Designing a nanobody against a cupin protein from Minwuia

The surface in question belongs to a cupin domain-containing protein from Minwuia, and the sequence used may be just one domain of it. The site takes in a short helix with tryptophan and methionine side chains, several strands, and loops rich in glycine and glutamate. The binder is a nanobody of 115 residues. Every structure and every effect on binding described here is a computed estimate, with no measurement behind it.

Target sequence: MAMTEHARATADACYMIDTGAQRFRAHDTADFWPKMMAGEIEGEALVSFFRMESDFPHWEMHPEGDELFVLHSGEIKVVLEQDGAETVFRLKARQTCVIPRGAWHFAYCVAPGDLTVITFGEGTQHRAVDGAPGTAA

Starting nanobody: QVQLVESGGALVQPGGSLRLSCAASGFTDLFPIDRWYRQAPGKEREWVAGMLYFLGITSYEDSVKGRFTISRDDARNTVYLQMNSLKPEDTAVYYCNVGVHKSYWGQGTQVTVSS

This is the structural model for those sequences.
């Protein structure tokens, strides 16, 4: 086997967890979201790898499952909103946190770094952040 | 619960245009992915167009590319499909679909293209 078939750079791949088949299904990062928009991707959870250099573009909420953050380097400030309450904490290099299902969450980039995210994303919704680039007319 | 209602389907001549609407209700915020599908009589439902809202990315099935445009009005929580240069083979029931995992579907709106 060629080394590139067995070892994938995190910039080049993401993985769907297919719990029914008990498999990780690799996808090329470059074509993942086009395929997701076309409804061609199956599986229950997505493993994504990000280079964080700016704040999250929007709030997110996953009503049907949890999300795990694994921060490898840098620092972020996570804001959770759930049941009328707000929780704010910092996530530093080599720390993890679980974003509970049903919690709205957002993160500020305090120092650039690498983040792995594992998401059970059924029903995911987004909310604009005031002044965020993704909400500007 | 989330409800999607399509509208705008009609009988049109070949070469004509239509704009389909999909009004969403029963939730407080935006879904990240919007899609249109269509189903002709006796055929399986097929994907037509999709949009990943916050990255501004759209994608289209090859036979409609350049003729159809998906868009969204956030204030009205409505997804659109602008269909230009319509052909008889575009005749189908058109469905909107939203959500990362294709969880929410509308009831459909009929588009008929005939001379």
């Amino acid at each position: 086997m060629a080394m590139t078939e067995h070892a994938r750079a995190t910039a080049d791949a993401c993985y769907m967890i297919d719990t029914g088949a008990q498999r990780f299904r690799a996808h090329d990062t470059a074509d993942f979201w086009p395929k997701m928009m076309a409804g061609e991707i199956e599986g229950e959870a997505l493993v994504s790898f990000f280079r964080m250099e700016s704040d999250f573009p929007h709030w997110e909420m996953h009503p049907e499952g949890d999300e795990l953050f694994v921060l490898h380097s840098g620092e972020i400030k996570v804001v959770l909103e759930q049941d009328g309450a707000e929780t704010v904490f910092r996530l530093k290099a080599r720390q993890t946190c679980v974003i509970p299902r049903g919690a709205w969450h957002f993160a500020y980039c305090v120092a650039p770094g690498d983040l792995t995210v594992i998401t059970f994303g059924e029903g995911t919704q987004h909310r604009a952040v005031d002044g965020a680039p993704g909400t500007a007319a | 619960q989330v409800q999607l209602v399509e509208s705008g389907g009609a009988l049109v001549q070949p070469g004509g245009s239509l704009r389909l609407s999909c009004a969403a209700s029963g939730f407080t915020d935006l879904f990240p992915i919007d899609r249109w599908y269509r189903q002709a009589p006796g055929k399986e439902r097929e994907w037509v167009a999709g949009m990943l809202y916050f990255l501004g990315i759209t994608s289209y099935e090859d036979s409609v590319k350049g003729r159809f445009t998906i868009s969204r009005d956030d204030a009205r929580n409505t997804v659109y499909l602008q269909m230009n240069s319509l052909k008889p083979e575009d005749t189908a029931v058109y469905y909107c679909n939203v959500g990362v995992h294709k969880s929410y579907w509308g009831q459909g709106t009929q588009v008929t293209v005939s001379s």

Residues are numbered sequentially along each chain, without an antibody numbering scheme. On the target, the helix includes W33, M36 and M37, and a loop from G121 to T124 leads into a strand bearing Q125, H126 and R127. All edits are to the binder, and each candidate is built on the best design so far. The starting design has no reliably modelled position on the target.

1. Y104V, in CDR3, versus the starting design: the predicted advantage goes to the start. Valine gives up tyrosine's ring and hydroxyl, but neither version settles into a dependable pose, so contacts cannot explain the difference.

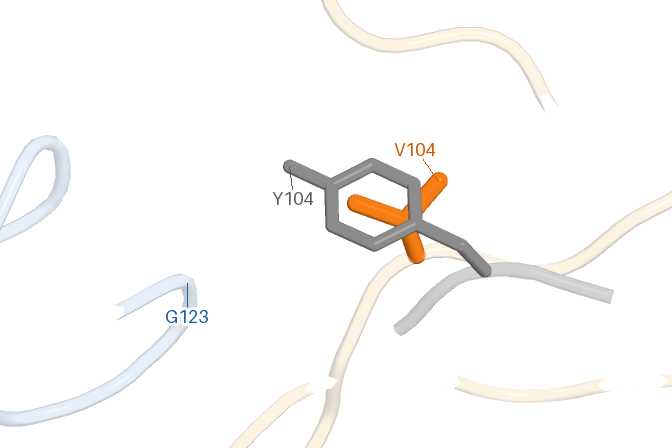
Y104V near target G123, with the old side chain in gray, the new one in orange and target residues in blue. The close-ups each come from a single predicted structure, whose polar contacts are dashed; the discussion ignores those that don't recur across predictions.

2. Grafting L52R/F54R onto CDR2 loosens the predicted grip. Two hydrophobic side chains become long, positively charged ones. The pose is uncertain before and after, and neither edit can be blamed individually.

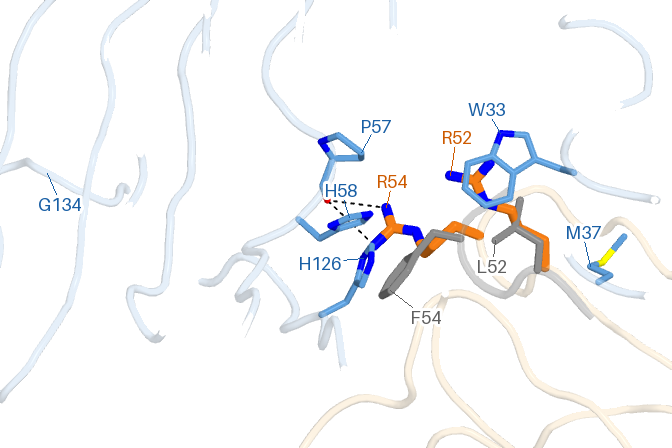
L52R/F54R with target W33, M37, H58 and H126.

3. The edit I33Y is made in CDR1, and the predicted outcome is a decline in binding. A compact, branched side chain gives way to a larger aromatic one, again with no trustworthy contacts to say why that hurts.

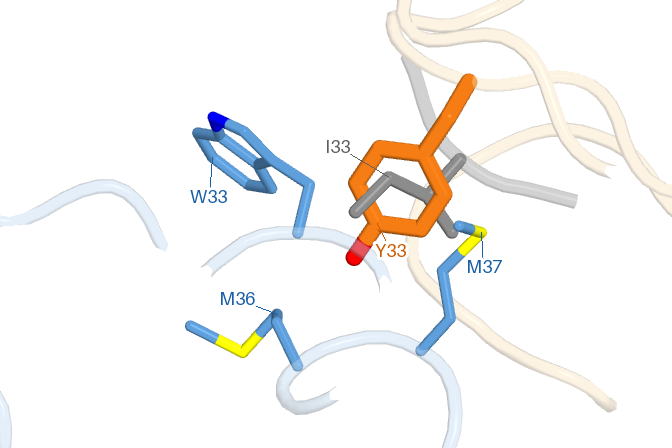
I33Y with target W33, M36 and M37.

4. With F31S, also in CDR1, the modelled association seems to deteriorate. Serine offers far less nonpolar surface than phenylalanine, though that is only a possible reason while both poses are unresolved.

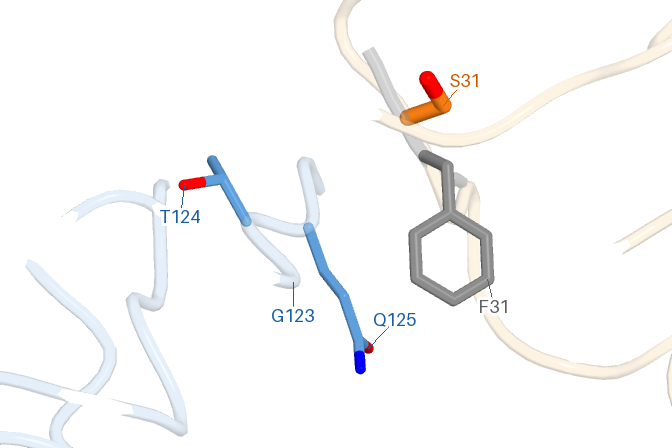
F31S with target G123, T124 and Q125.

5. G50M, in CDR2, versus the starting design: the prediction favors the start. Methionine adds bulk where there was no side chain, but neither version is placed well enough to show the cause.

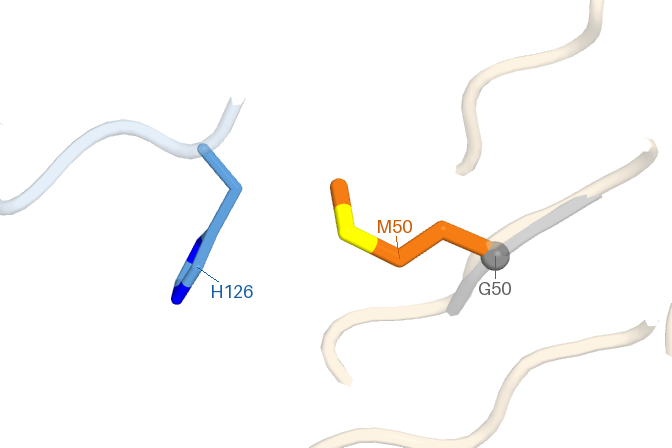
G50M near target H126, with the old binder laid onto the new pose.

6. Grafting F54W onto CDR2 improves the predicted grip. A credible pose now appears, with the binder's W54 lying against target W33, H58 and H126. Tryptophan's broader ring system plausibly suits this cluster of aromatic side chains better than phenylalanine does. F54W is carried forward.

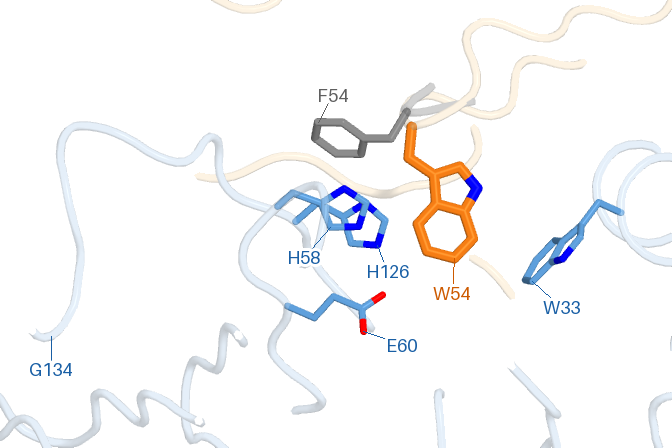
F54W with target W33, H58 and H126.

7. The next edit is I33V, and predicted binding declines. In the best design so far, the binder's I33 nestles against W33, M36 and M37 of the target helix. Valine is just one carbon smaller, yet the pose becomes unreliable, suggesting that this hydrophobic patch needs to be well filled.

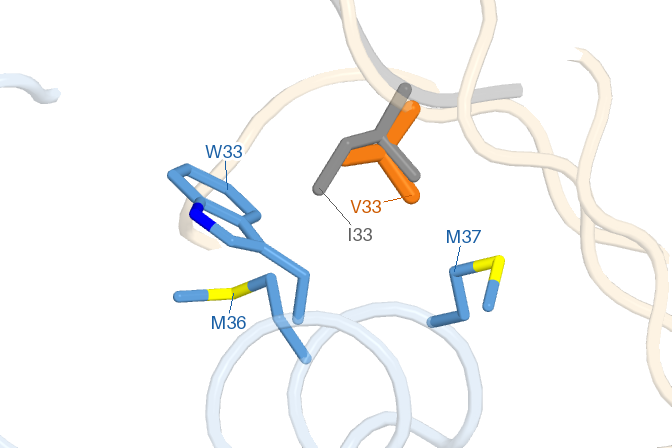
I33V with target W33, M36 and M37.

8. With I33L, the modelled association seems to deteriorate sharply. Leucine matches isoleucine in size but branches farther from the backbone, and the well-defined fit against the target helix is lost. Since tyrosine and valine also fare worse here, shape appears to matter as well as hydrophobicity.

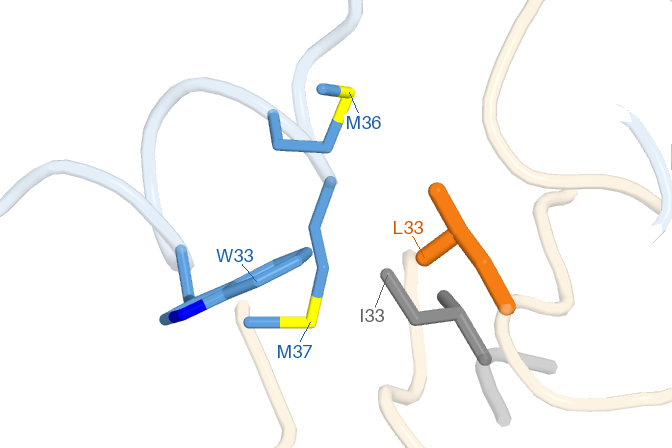
I33L with target W33, M36 and M37.

9. L52W versus the best design so far: a large predicted advantage to the existing design. The binder's L52 rests on target W33 and M37, sharing those partners with the binder's I33. With tryptophan there is no dependable pose, perhaps because the rigid rings crowd a space that leucine already fills.

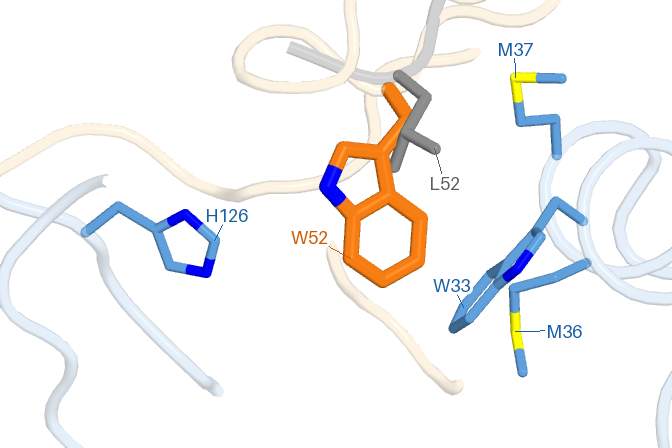
L52W with target W33, M36, M37 and H126.

10. Grafting on G50A leaves the predicted grip about the same. Glycine only grazes target M37, whereas alanine's methyl group sits against it. Meanwhile, binder P32 loses contact with target T124, and the framework residue W47 loses its hydrogen bond to the backbone of target M37. The gain and losses may cancel, and glycine stays.

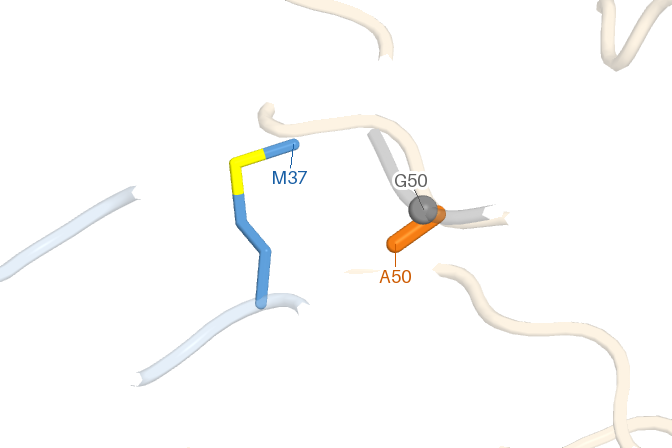
G50A beside target M37.

11. The edits L30A/P32E are made together in CDR1, and the predicted outcome is a large improvement. Alanine keeps leucine's backbone-to-backbone hydrogen bond with target H126. Proline had simply leaned on target T124 and H126, whereas glutamate hydrogen-bonds to H126, lies against it, and pairs its own backbone with that of T124. Proline lacks a backbone NH, so replacing it may help the loop line up along the target strand.

Elsewhere, the backbones of binder D29 and V100 gain hydrogen bonds to target Q125 and E122, respectively. Binder Y53 meets target H126 as W54 leaves it, and binder H101 leaves target G121. Both edits are carried forward, and the credit belongs to the pair.

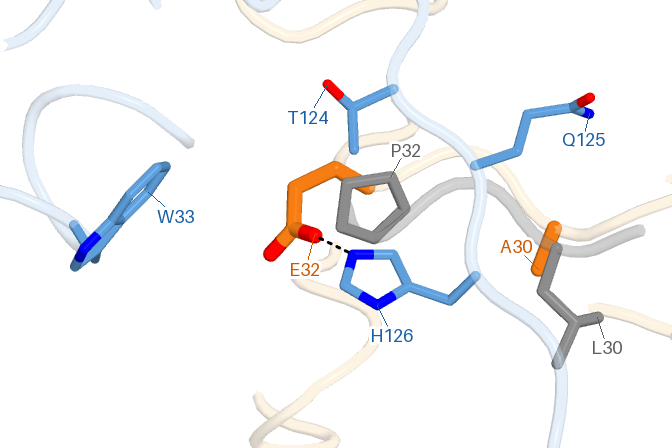
L30A/P32E with target W33, T124, Q125 and H126.

12. With I57V, in CDR2, the modelled association seems to hold. Valine touches target M37 just as isoleucine does, and binder F27 picks up a contact with target P63. Position 57 appears more forgiving than binder position 33, where the same trim is costly. With no clear gain, the edit is set aside.

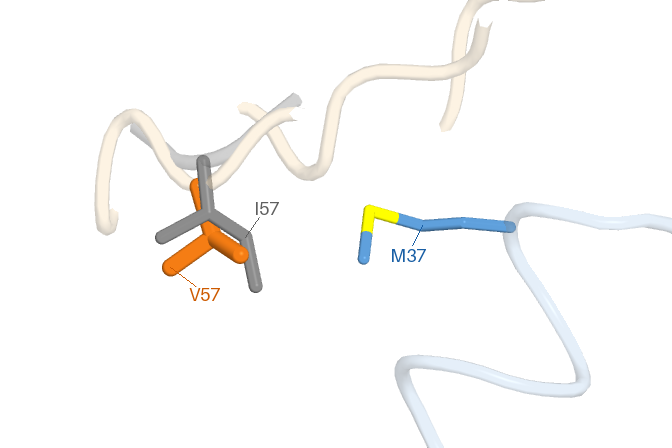
I57V beside target M37.

13. A30Q versus the best design so far: the prediction favors alanine. The backbone hydrogen bond to target H126 survives, and glutamine's side chain adds no contact of its own. Binder W54 and H101 even regain their contacts with target H126 and G121, so the contacts offer no clear reason for the decline.

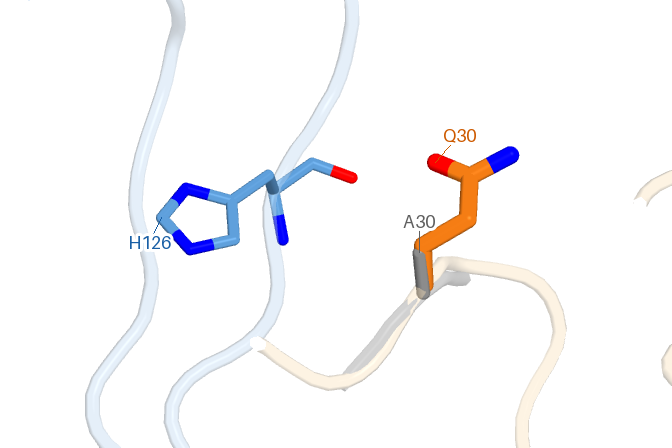
A30Q beside target H126.

14. Grafting on Y104F greatly loosens the predicted grip. The binder's Y104 hydrogen-bonds to target E64 and lies across target E122 and G123. Phenylalanine, lacking only the hydroxyl, loses that bond and merely brushes the loop.

The binder also loses the hydrogen bonds from D29 to target Q125 and from V100 to target E122, along with the salt bridge from K102 to target E42. New contacts from binder E32 to target W33 and from binder W54 to target H126 do not compensate. The hydroxyl probably anchors CDR3 on this acidic surface, which would also fit the earlier result with valine.

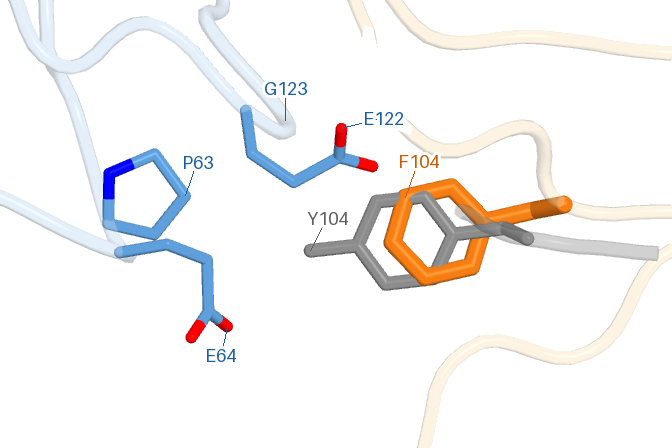
Y104F with target P63, E64, E122 and G123.

15. The edit A30E is made, and the predicted outcome is a steep decline. Alanine's backbone bonds with target H126, but with glutamate the whole pose is in doubt. Together with A30Q, this suggests that a long polar side chain fits poorly here. A negative charge between the binder's own D29 and E32 may make matters worse.

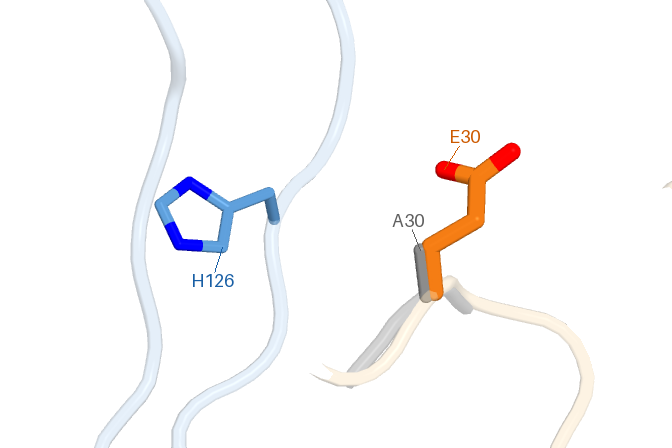
A30E beside target H126.

16. With I57M, the modelled association seems to improve. Methionine keeps the contact with target M37, and binder Y53 now reaches target H58. Isoleucine and valine behave alike here, so a longer, unbranched side chain may be what lets CDR2 settle more comfortably. I57M is carried forward.

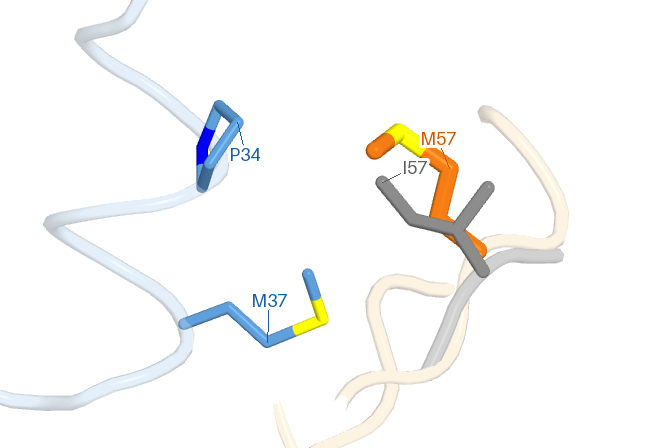
I57M with target P34 and M37.

17. H101I, in CDR3, versus the best design so far: the predicted advantage stays with histidine. The binder's H101 touches target M16, G43, E44 and E122 and hydrogen-bonds to the backbone of G43. Isoleucine keeps the main-chain bond to E122, but its side chain touches only target M36 and G43 and cannot form a hydrogen bond. Binder K102 also lets go of target G39, and binder Y104 slips off E122. This spot seems to prefer a polar ring to a purely hydrophobic group.

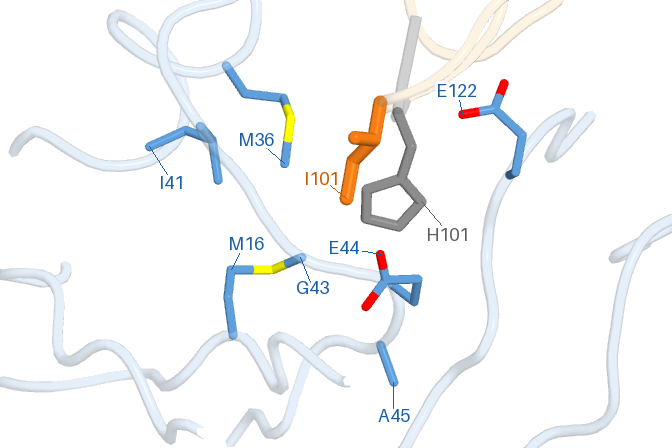
H101I with target M16, M36, G43, E44 and E122.

18. Grafting on D29S/Y53R, in CDR1 and CDR2, greatly loosens the predicted grip. The binder's D29 rests on target W104 and forms a salt bridge with target R127, while serine touches and hydrogen-bonds to target Q125 instead. Binder Y53 lies against target H58 and H126, but arginine finds no lasting partner. The backbone bonds from binder A30 and E32 to target H126 and T124 also vanish, as does the contact between binder F31 and target Q125. CDR1 appears to lose its alignment, though either edit or both could be responsible.

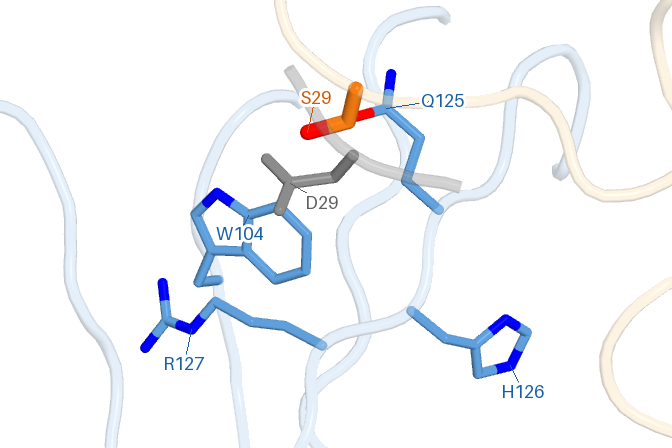
D29S with target W104, Q125, H126 and R127.

The best design overall is candidate 16, which carries L30A/P32E/F54W/I57M. It is predicted to bind far better than the start, with moderate confidence in the modelled interface.

Final nanobody: QVQLVESGGALVQPGGSLRLSCAASGFTDAFEIDRWYRQAPGKEREWVAGMLYWLGMTSYEDSVKGRFTISRDDARNTVYLQMNSLKPEDTAVYYCNVGVHKSYWGQGTQVTVSS

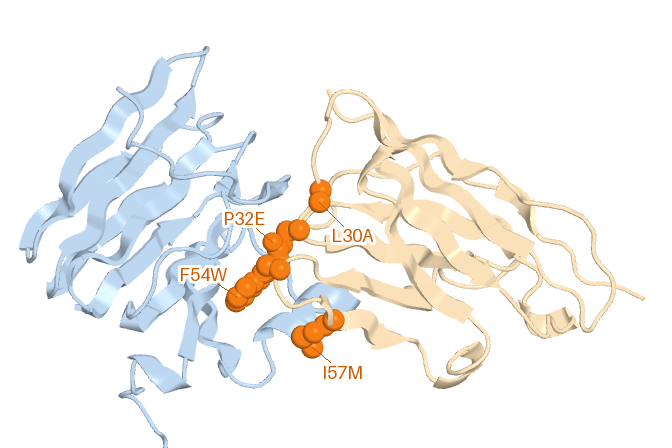
The final complex, with the target in pale blue, the binder in pale orange and side chains that differ from the start as orange spheres.

On the target helix, the predictions favor well-fitted hydrophobic side chains around W33, M36 and M37: isoleucine at binder position 33, leucine at 52 and methionine at 57. Binder R35 and W47 add hydrogen bonds to the helix backbone. Nearby, binder Y53 covers target H58 and H126. Tryptophan at binder position 54 accompanies the first credible pose, though it is not among the final interface's main contacts.

Along target T124 to R127, the predictions favor a CDR1 that pairs backbone to backbone, with a small alanine at binder position 30 and glutamate at 32. Binder F27 and F31 lie against target Q125, and binder D29 meets the charge of target R127. The acidic surface at target E42, E44, E64 and E122 suits a polar CDR3, with binder H101, K102, S103 and Y104 supplying hydrogen bonds and a salt bridge.

The predictions argue against reshaping the binder's I33, putting a bulky residue at 50 or 52, placing glutamine or glutamate at 30, or using serine at 31. Both combinations that bring arginine into CDR2 also fare worse. In CDR3, they favor keeping the hydrogen-bonding groups of H101 and Y104 over nonpolar substitutes, even one as similar as phenylalanine is to tyrosine.